Designing a minibinder against an archaeal DUF4443 protein

Our target is a DUF4443 domain-containing protein from Archaea, or possibly one domain of it.

Here is its sequence: MTPLQLLNALVLVEREGPVGRRALSETLQLNDGVVRGLLERLAASKMALVTVKGVQLSKMGKESLRKLLRQLSIKKIISLEQSDLVPTNSAMGVHATKLYRPGMTGIVQRDEAIKAGAEGSITVAVLGKKLVIPPDNKSIAELAPKENARLRSELEPTDKDLIIIGFGKDPGRALAGALAAVLSLQKA

And here is the 68-residue starting binder: MTYAQLLELLLRVLKIPFFLIQFFGGDYDIYYDDDNNRKIADWKNPEGEKIRIIYDMDTGDVEVEVRD

The predicted pose of the binder on its target:
Amino acid sequence: MTPLQLLNALVLVEREGPVGRRALSETLQLNDGVVRGLLERLAASKMALVTVKGVQLSKMGKESLRKLLRQLSIKKIISLEQSDLVPTNSAMGVHATKLYRPGMTGIVQRDEAIKAGAEGSITVAVLGKKLVIPPDNKSIAELAPKENARLRSELEPTDKDLIIIGFGKDPGRALAGALAAVLSLQKA
Amino acid sequence: MTYAQLLELLLRVLKIPFFLIQFFGGDYDIYYDDDNNRKIADWKNPEGEKIRIIYDMDTGDVEVEVRD
Repeated sequence: MTPLQLLNALVLVEREGPVGRRALSETLQLNDGVVRGLLERLAASKMALVTVKGVQLSKMGKESLRKLLRQLSIKKIISLEQSDLVPTNSAMGVHATKLYRPGMTGIVQRDEAIKAGAEGSITVAVLGKKLVIPPDNKSIAELAPKENARLRSELEPTDKDLIIIGFGKDPGRALAGALAAVLSLQKA
Repeated sequence: MTYAQLLELLLRVLKIPFFLIQFFGGDYDIYYDDDNNRKIADWKNPEGEKIRIIYDMDTGDVEVEVRD
């Protein structure tokens, strides 16, 4: 299990909890024994709660995840099923605050997303009040007006923010890709 | 962000370092500093980085030190 897979697991348990071990193992593409061991440790350390409906994060676990995401500049994660911006039905959007840098192209992010199991990622930048795709800064409002409205409504992004859209075969791979892409933006 | 940087963040925030060492793998030695009630791991992770983890058994706080 990698650090990225652990981060993915925490995010998925928060988003889908209460969740069964089998569903979590399938989505994360991890051995059932590995996921079982992780969840048992999280429960023993009071990070997670085991219920009759499955596993969910405890109050402490939610706070720890919130702290992790904040340190990674991640404000919100949303499902973007059937997005006009991506070739797959499954997509996940990660709202990263103030990570835009002049000259970015999104290529590094896409490459990292693919390494993590996604089919790709799209880097959306907020420049002023516009959502654009670097480096040619094509407008999302012109390319996909419904998606532009959804991103604005659900994320309320502001100038110099990024929205990383990971996409792939399923939501787990899409999420893994988007998170890997955001991690590629973090300073050493 | 590197593998090591994310790993350090997880170790510091989740406060379950010895379990995480088992999950991530690599080679480690664990010993106790009884004078300060601390559990210490010298760990070479799968990426080859040498990391010292200091777990305060009284507070649950985790210090992480990357070694050369």

The site is largely helical. It takes in the target's N-terminus, from Met1 to Leu10, the stretch from Val34 to Met47, another from Ser64 to Leu72, and the C-terminal end around Leu183. Much of it is leucine, with polar residues such as Arg41 and Ser64 interspersed. The binder faces it with its first two helices and neighboring loops. Every structure and binding outcome here comes from computation, and none is measured.

Round 1. F23L/P46E appears beneficial to predicted binding. In the binder's second helix, Phe23 lies against target Met1, Val34, Gly37 and Leu38. Leu23 keeps Met1 and Leu38, reaches Arg41, and forms a backbone hydrogen bond with Met1, while binder Gln22 gains a hydrogen bond to Arg41. Glu46, in a loop, only grazes target Thr2. The smaller, more flexible leucine may let the helix settle better, though the substitutions are not tested separately. Both enter the working design.

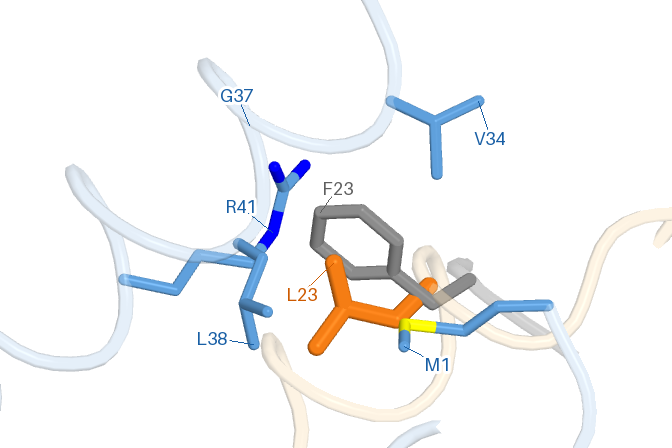
F23L beside target Met1, Val34, Gly37, Leu38 and Arg41, with the old side chain gray, the new one orange and target residues blue. Here and below, any dashes link polar atoms that lie close in one sampled model; the description keeps to bonds found in a majority of the models.

Round 2. If you make Y3D/L10F/L23F, predicted binding goes down sharply. In the working design, binder Tyr3 and Leu10, both in the first helix, share target Pro3, and Leu10 also meets target Leu6 and Leu68. The variant trades one ring for a charge and two leucines for rings. It cannot be placed reliably on the target, so we cannot say which change matters. We discard it.

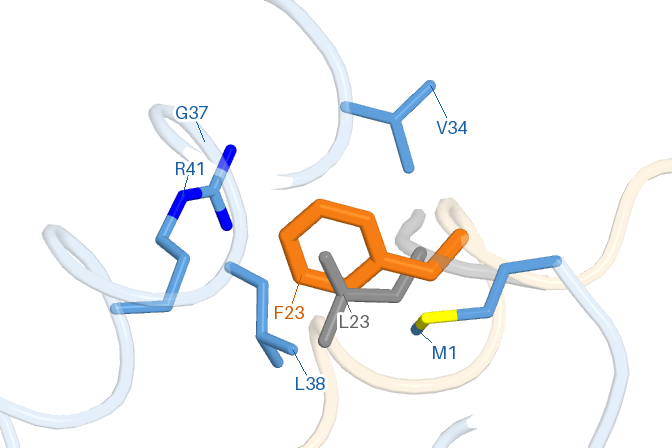
L23F with target Met1, Val34, Gly37, Leu38 and Arg41.

Round 3. Introducing L6P/L10P/L23K greatly decreases predicted affinity. Binder Leu6 normally rests against target Pro3, Leu4 and Leu183. Prolines at 6 and 10 probably disrupt the first helix, since they cannot donate backbone hydrogen bonds, and Lys23 would bring a positive charge near target Arg41. No trustworthy bound arrangement emerges, and the working design stands.

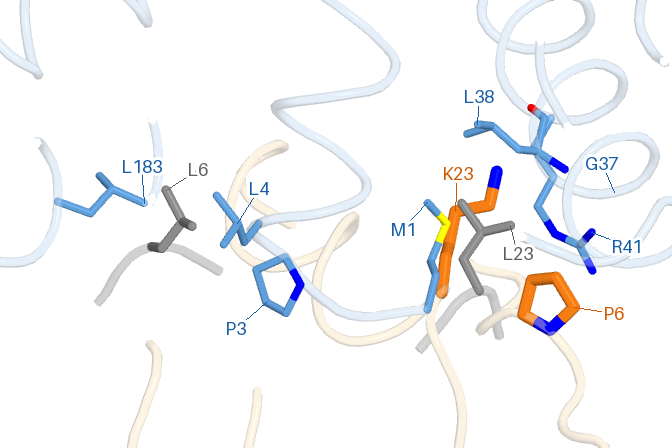
L23K and L6P, laid onto the earlier design's pose, near target Met1, Pro3, Leu4, Leu38, Arg41 and Leu183.

Round 4. The mutant L7I/L23E/E46D is classed as affinity-reducing in the prediction. Binder Ile7 touches target Pro3 just as leucine does, and Asp46 loses the faint contact with Thr2. Glu23 forms a salt bridge with target Arg41 but gives up Leu38. Elsewhere, binder Leu6 leaves target Leu4, and Phe24 leaves target Met1. The salt bridge plausibly fails to repay the lost nonpolar contact. None of these is kept.

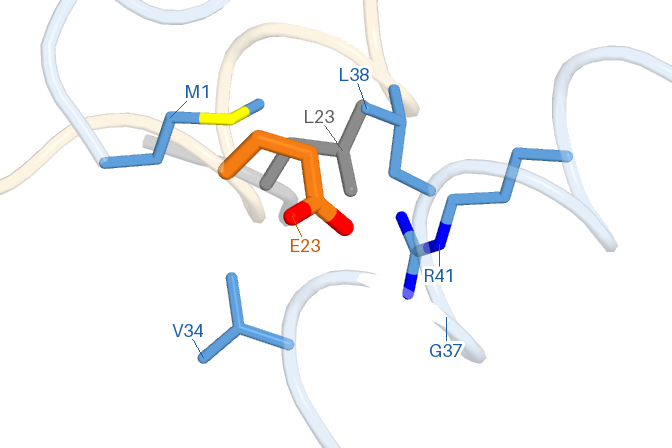
L23E among target Met1, Val34, Gly37, Leu38 and Arg41.

Round 5. Q22E appears favorable for predicted binding. On the binder's second helix, the glutamine's hydrogen bond to target Arg41 becomes a salt bridge. Glutamate has nearly the same shape, so the likely gain is its charge, which here complements the arginine without displacing a hydrophobic side chain. Glu22 joins the working design.

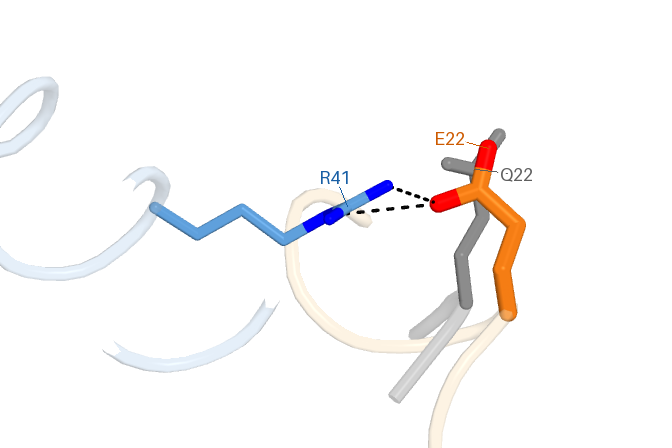
Q22E with target Arg41.

Round 6. Make L10V, and predicted binding falls steeply. Binder Leu10 spans target Pro3, Leu6 and Leu68, whereas the shorter valine misses Pro3. Nearby, binder Val13 loses target Ser64, and binder Leu14 loses target Leu10. Valine seems to underfill this hydrophobic patch, and its branching near the backbone also suits a helix less well. We keep leucine.

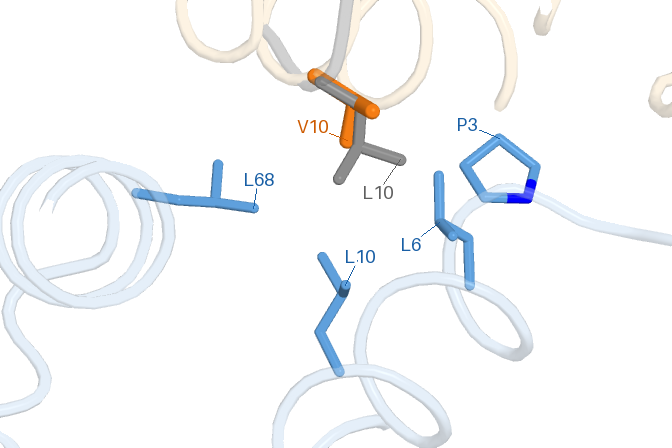
L10V facing target Pro3, Leu6, Leu10 and Leu68.

Round 7. Introducing Y3E/L10F/L23F lowers predicted affinity by a wide margin. Binder Glu3 still touches target Pro3, Phe10 adds target Leu7 to the leucine's partners, and Phe23 stays near Leu38 but lacks the backbone hydrogen bond to Met1. Meanwhile, binder Leu6, Leu7 and Leu20 lose target Leu183, Pro3 and Arg41, respectively. The rings may be holding their neighbors off the surface, although the new charge could contribute. The working design is unchanged.

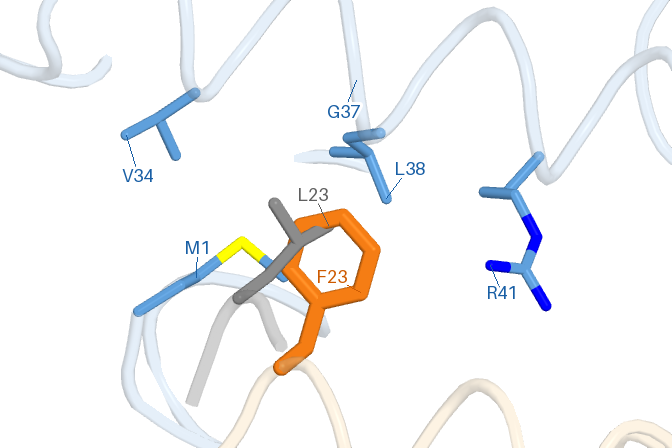
L23F alongside target Met1, Val34, Gly37, Leu38 and Arg41.

Round 8. The prediction classes Q5E/V13A/F19D as affinity-enhancing. In the binder's first helix, position 5 moves from skimming target Lys187 to resting against Ala188. Ala13 keeps valine's contact with Leu68 and makes a backbone hydrogen bond to Ser64. Binder Leu10 gains target Leu7, and binder Leu14 gains target Leu6. There are losses too: binder Leu9 leaves Leu68, Gln71 and Leu72, and Asp19 only brushes Arg41, giving up phenylalanine's backbone hydrogen bond there and its contact with Ser45. Perhaps the small alanine lets the helix seat more closely, but the credit cannot be divided. All three are carried forward.

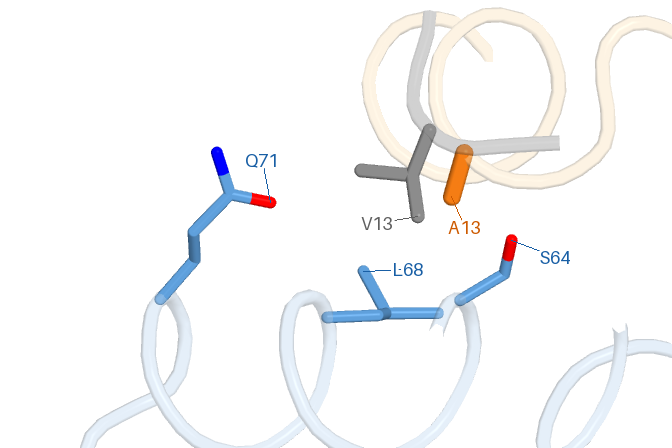
V13A near target Ser64, Leu68 and Gln71.

Round 9. L14G appears severely detrimental to predicted binding. Binder Leu14, at the end of the first helix, nestles among target Leu6, Leu10 and Leu42. Glycine removes that side chain and loosens the backbone, probably costing a hydrophobic anchor. The variant finds no dependable placement, and Leu14 stays.

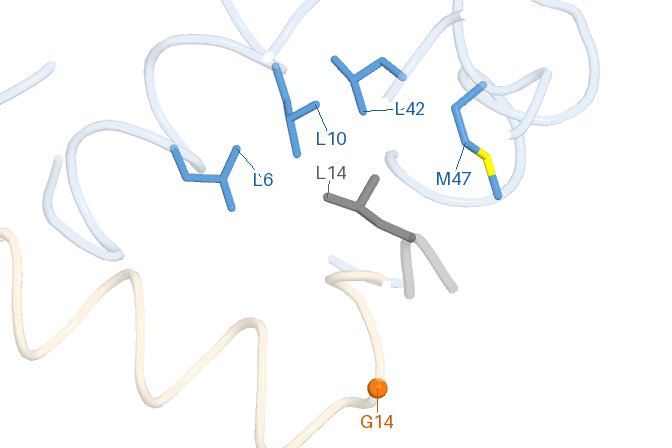
L14G, laid onto the earlier design's pose, with target Leu6, Leu10, Leu42 and Met47.

Round 10. If you make L6A/L10V, predicted binding drops a long way. These binder leucines sit one turn apart and together cover target Pro3, Leu4, Leu6, Leu7, Leu68 and Leu183. Shortening both presumably hollows out the helix's binding face, though the modelled complex is too uncertain to show new contacts. We set the variant aside.

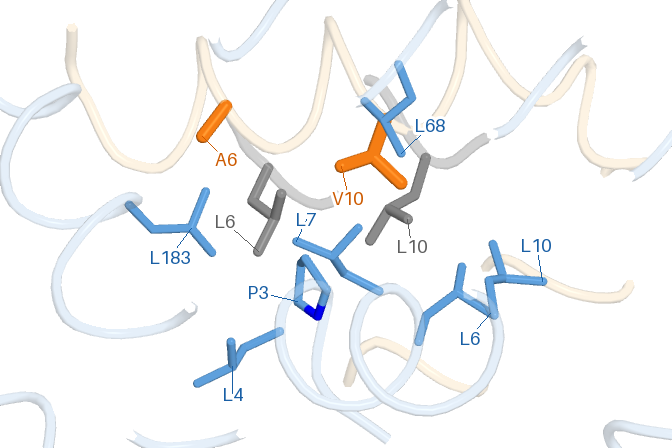
L10V and L6A with target Pro3, Leu4, Leu6, Leu7, Leu10, Leu68 and Leu183.

Round 11. Introducing L6A/I16H markedly weakens predicted affinity. Binder Ala6 retains target Pro3 but no longer reaches Leu4 or Leu183. In the loop between the helices, Ile16 lightly touches target Arg41, Leu42 and Ser45, while His16 has no consistent partner. The binder shifts, and its Met1 loses target Leu72 and the backbone hydrogen bonds to Leu183 and Gln186. Leu6 may help hold that end in place, but this round alone cannot separate the substitutions. Neither is adopted.

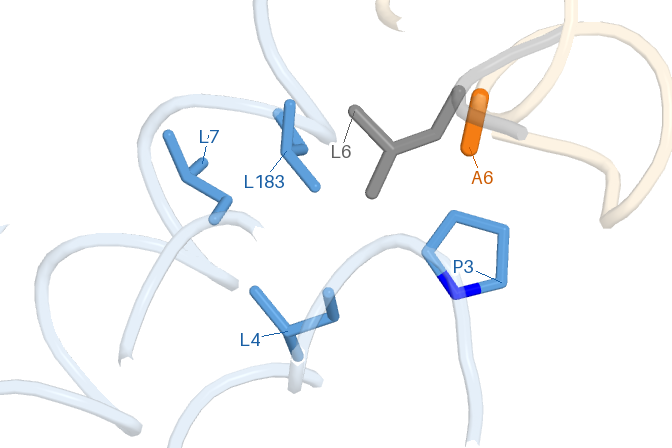
L6A beside target Pro3, Leu4, Leu7 and Leu183.

Round 12. The mutant L14W comes out as strongly affinity-reducing in the model. The tryptophan still meets target Leu10 and Leu42 but loses Leu6. Along the same helix, binder Ala13 loses target Leu68, binder Leu10 loses target Leu7, and binder Met1 loses its hydrogen bond to Gln186. Taken with glycine, this suggests a space that needs filling but poorly accommodates a bulky ring. Leucine remains.

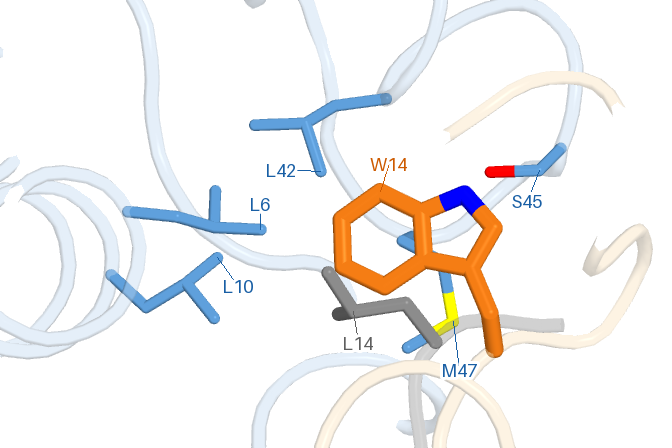
L14W among target Leu6, Leu10, Leu42, Ser45 and Met47.

Round 13. L10V/K15P/K44I appears detrimental to predicted binding. Binder Val10 holds only target Leu68, and binder Leu14 exchanges target Leu6 and Leu10 for Met47. In the loop, Pro15 finds target Met47 and Met60, where lysine has no lasting contact. Position 44, on a binder strand, stays clear of the target either way. The new loop contacts may partly offset the valine, but we do not take the variant.

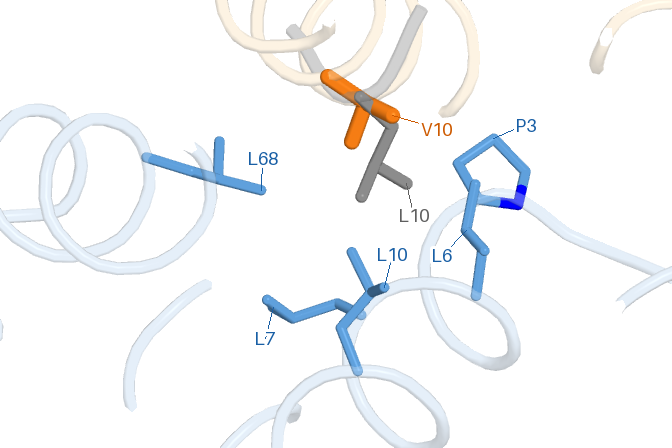
L10V with target Pro3, Leu6, Leu7, Leu10 and Leu68.

Round 14. Make K15R/L20F/L23S, and predicted binding goes down substantially. Binder Arg15, like lysine, has no regular partner. Phe20 keeps leucine's contact with target Arg41 and adds Leu6 and Leu38. Ser23, however, only skirts the surface that leucine covers and loses the backbone hydrogen bond to target Met1. Shrinking position 23 is a plausible cause, though the ring at 20 could share responsibility. The working design holds.

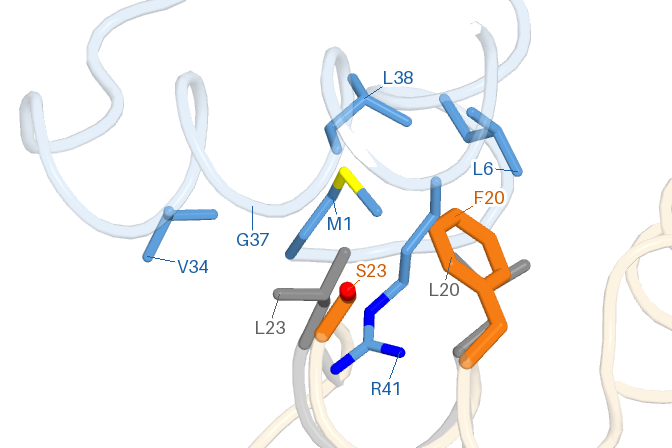
L23S and L20F near target Met1, Leu6, Val34, Gly37, Leu38 and Arg41.

Round 15. Introducing E5D/D19P/F24L decreases predicted affinity heavily. The shorter binder Asp5 leaves target Ala188 and just grazes Lys187, and Pro19 loses the slight contact with Arg41. Phe24 covers target Met1, Thr2 and Pro3, whereas Leu24 sits against Pro3 and Leu6. The binder moves, its Met1 trading Leu72, Leu183 and Gln186 for a backbone hydrogen bond to target Glu112. Either losing the ring or adding proline to the second helix might cause this shift. We keep none of them.

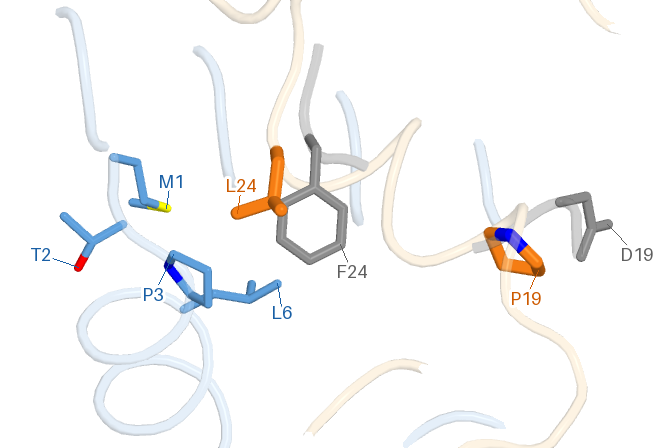
F24L and D19P, with the old binder laid onto the new pose, near target Met1, Thr2, Pro3 and Leu6.

Round 16. The prediction classes I16H as essentially affinity-neutral. The binder's histidine rests against target Ser45, replacing isoleucine's glancing contacts with Arg41, Leu42 and Ser45. This loop position seems peripheral, which points to L6A as the main problem in round 11. The working design keeps Ile16.

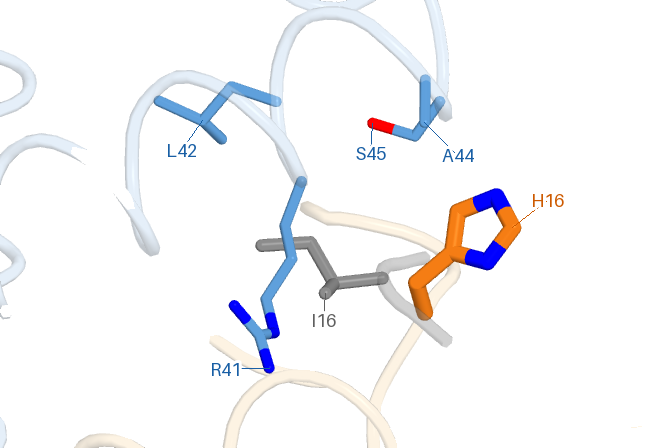
I16H with target Arg41, Leu42, Ala44 and Ser45.

The best design overall is therefore the one from round 8, carrying Q5E/V13A/F19D/Q22E/F23L/P46E. Its interface is modelled with confidence, and it is predicted to bind far better than the starting binder.

Here is the final sequence: MTYAELLELLLRALKIPFDLIELFGGDYDIYYDDDNNRKIADWKNEEGEKIRIIYDMDTGDVEVEVRD

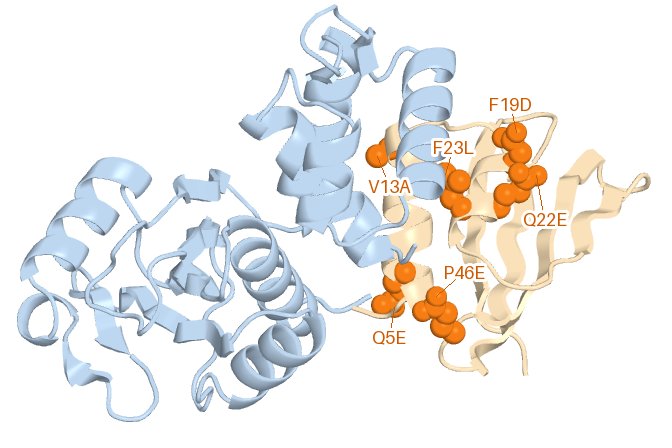
The whole final complex, with the target pale blue, the binder pale orange and side chains that differ from the start as orange spheres.

So what does this target want? The predictions favor leucines at binder positions 6, 10 and 14, forming a hydrophobic stripe against the target's N-terminal helix and its Leu42, Leu68 and Leu183. Binder Tyr3 and Leu7 flank target Pro3, and binder Met1 makes backbone hydrogen bonds to Leu183 and Gln186. Alanine suits position 13, beside target Ser64, though its benefit is seen only together with Glu5 and Asp19.

On the second helix, the predictions favor glutamate at 22, paired with target Arg41. With less certainty, they favor leucine at 23, against target Met1 and Leu38, and phenylalanine at 24, over the target's N-terminus. Loop position 16 accepts isoleucine or histidine.

What they disfavor is shortening any leucine of the stripe, or putting tryptophan at 14. Variants with phenylalanine at 10, prolines in the binding helices, or charged or small polar residues at 23 also fare worse, although those substitutions always come with others. For predicted binding, keep medium-sized hydrophobic side chains in the center, and put the negative charge beside them, within reach of target Arg41.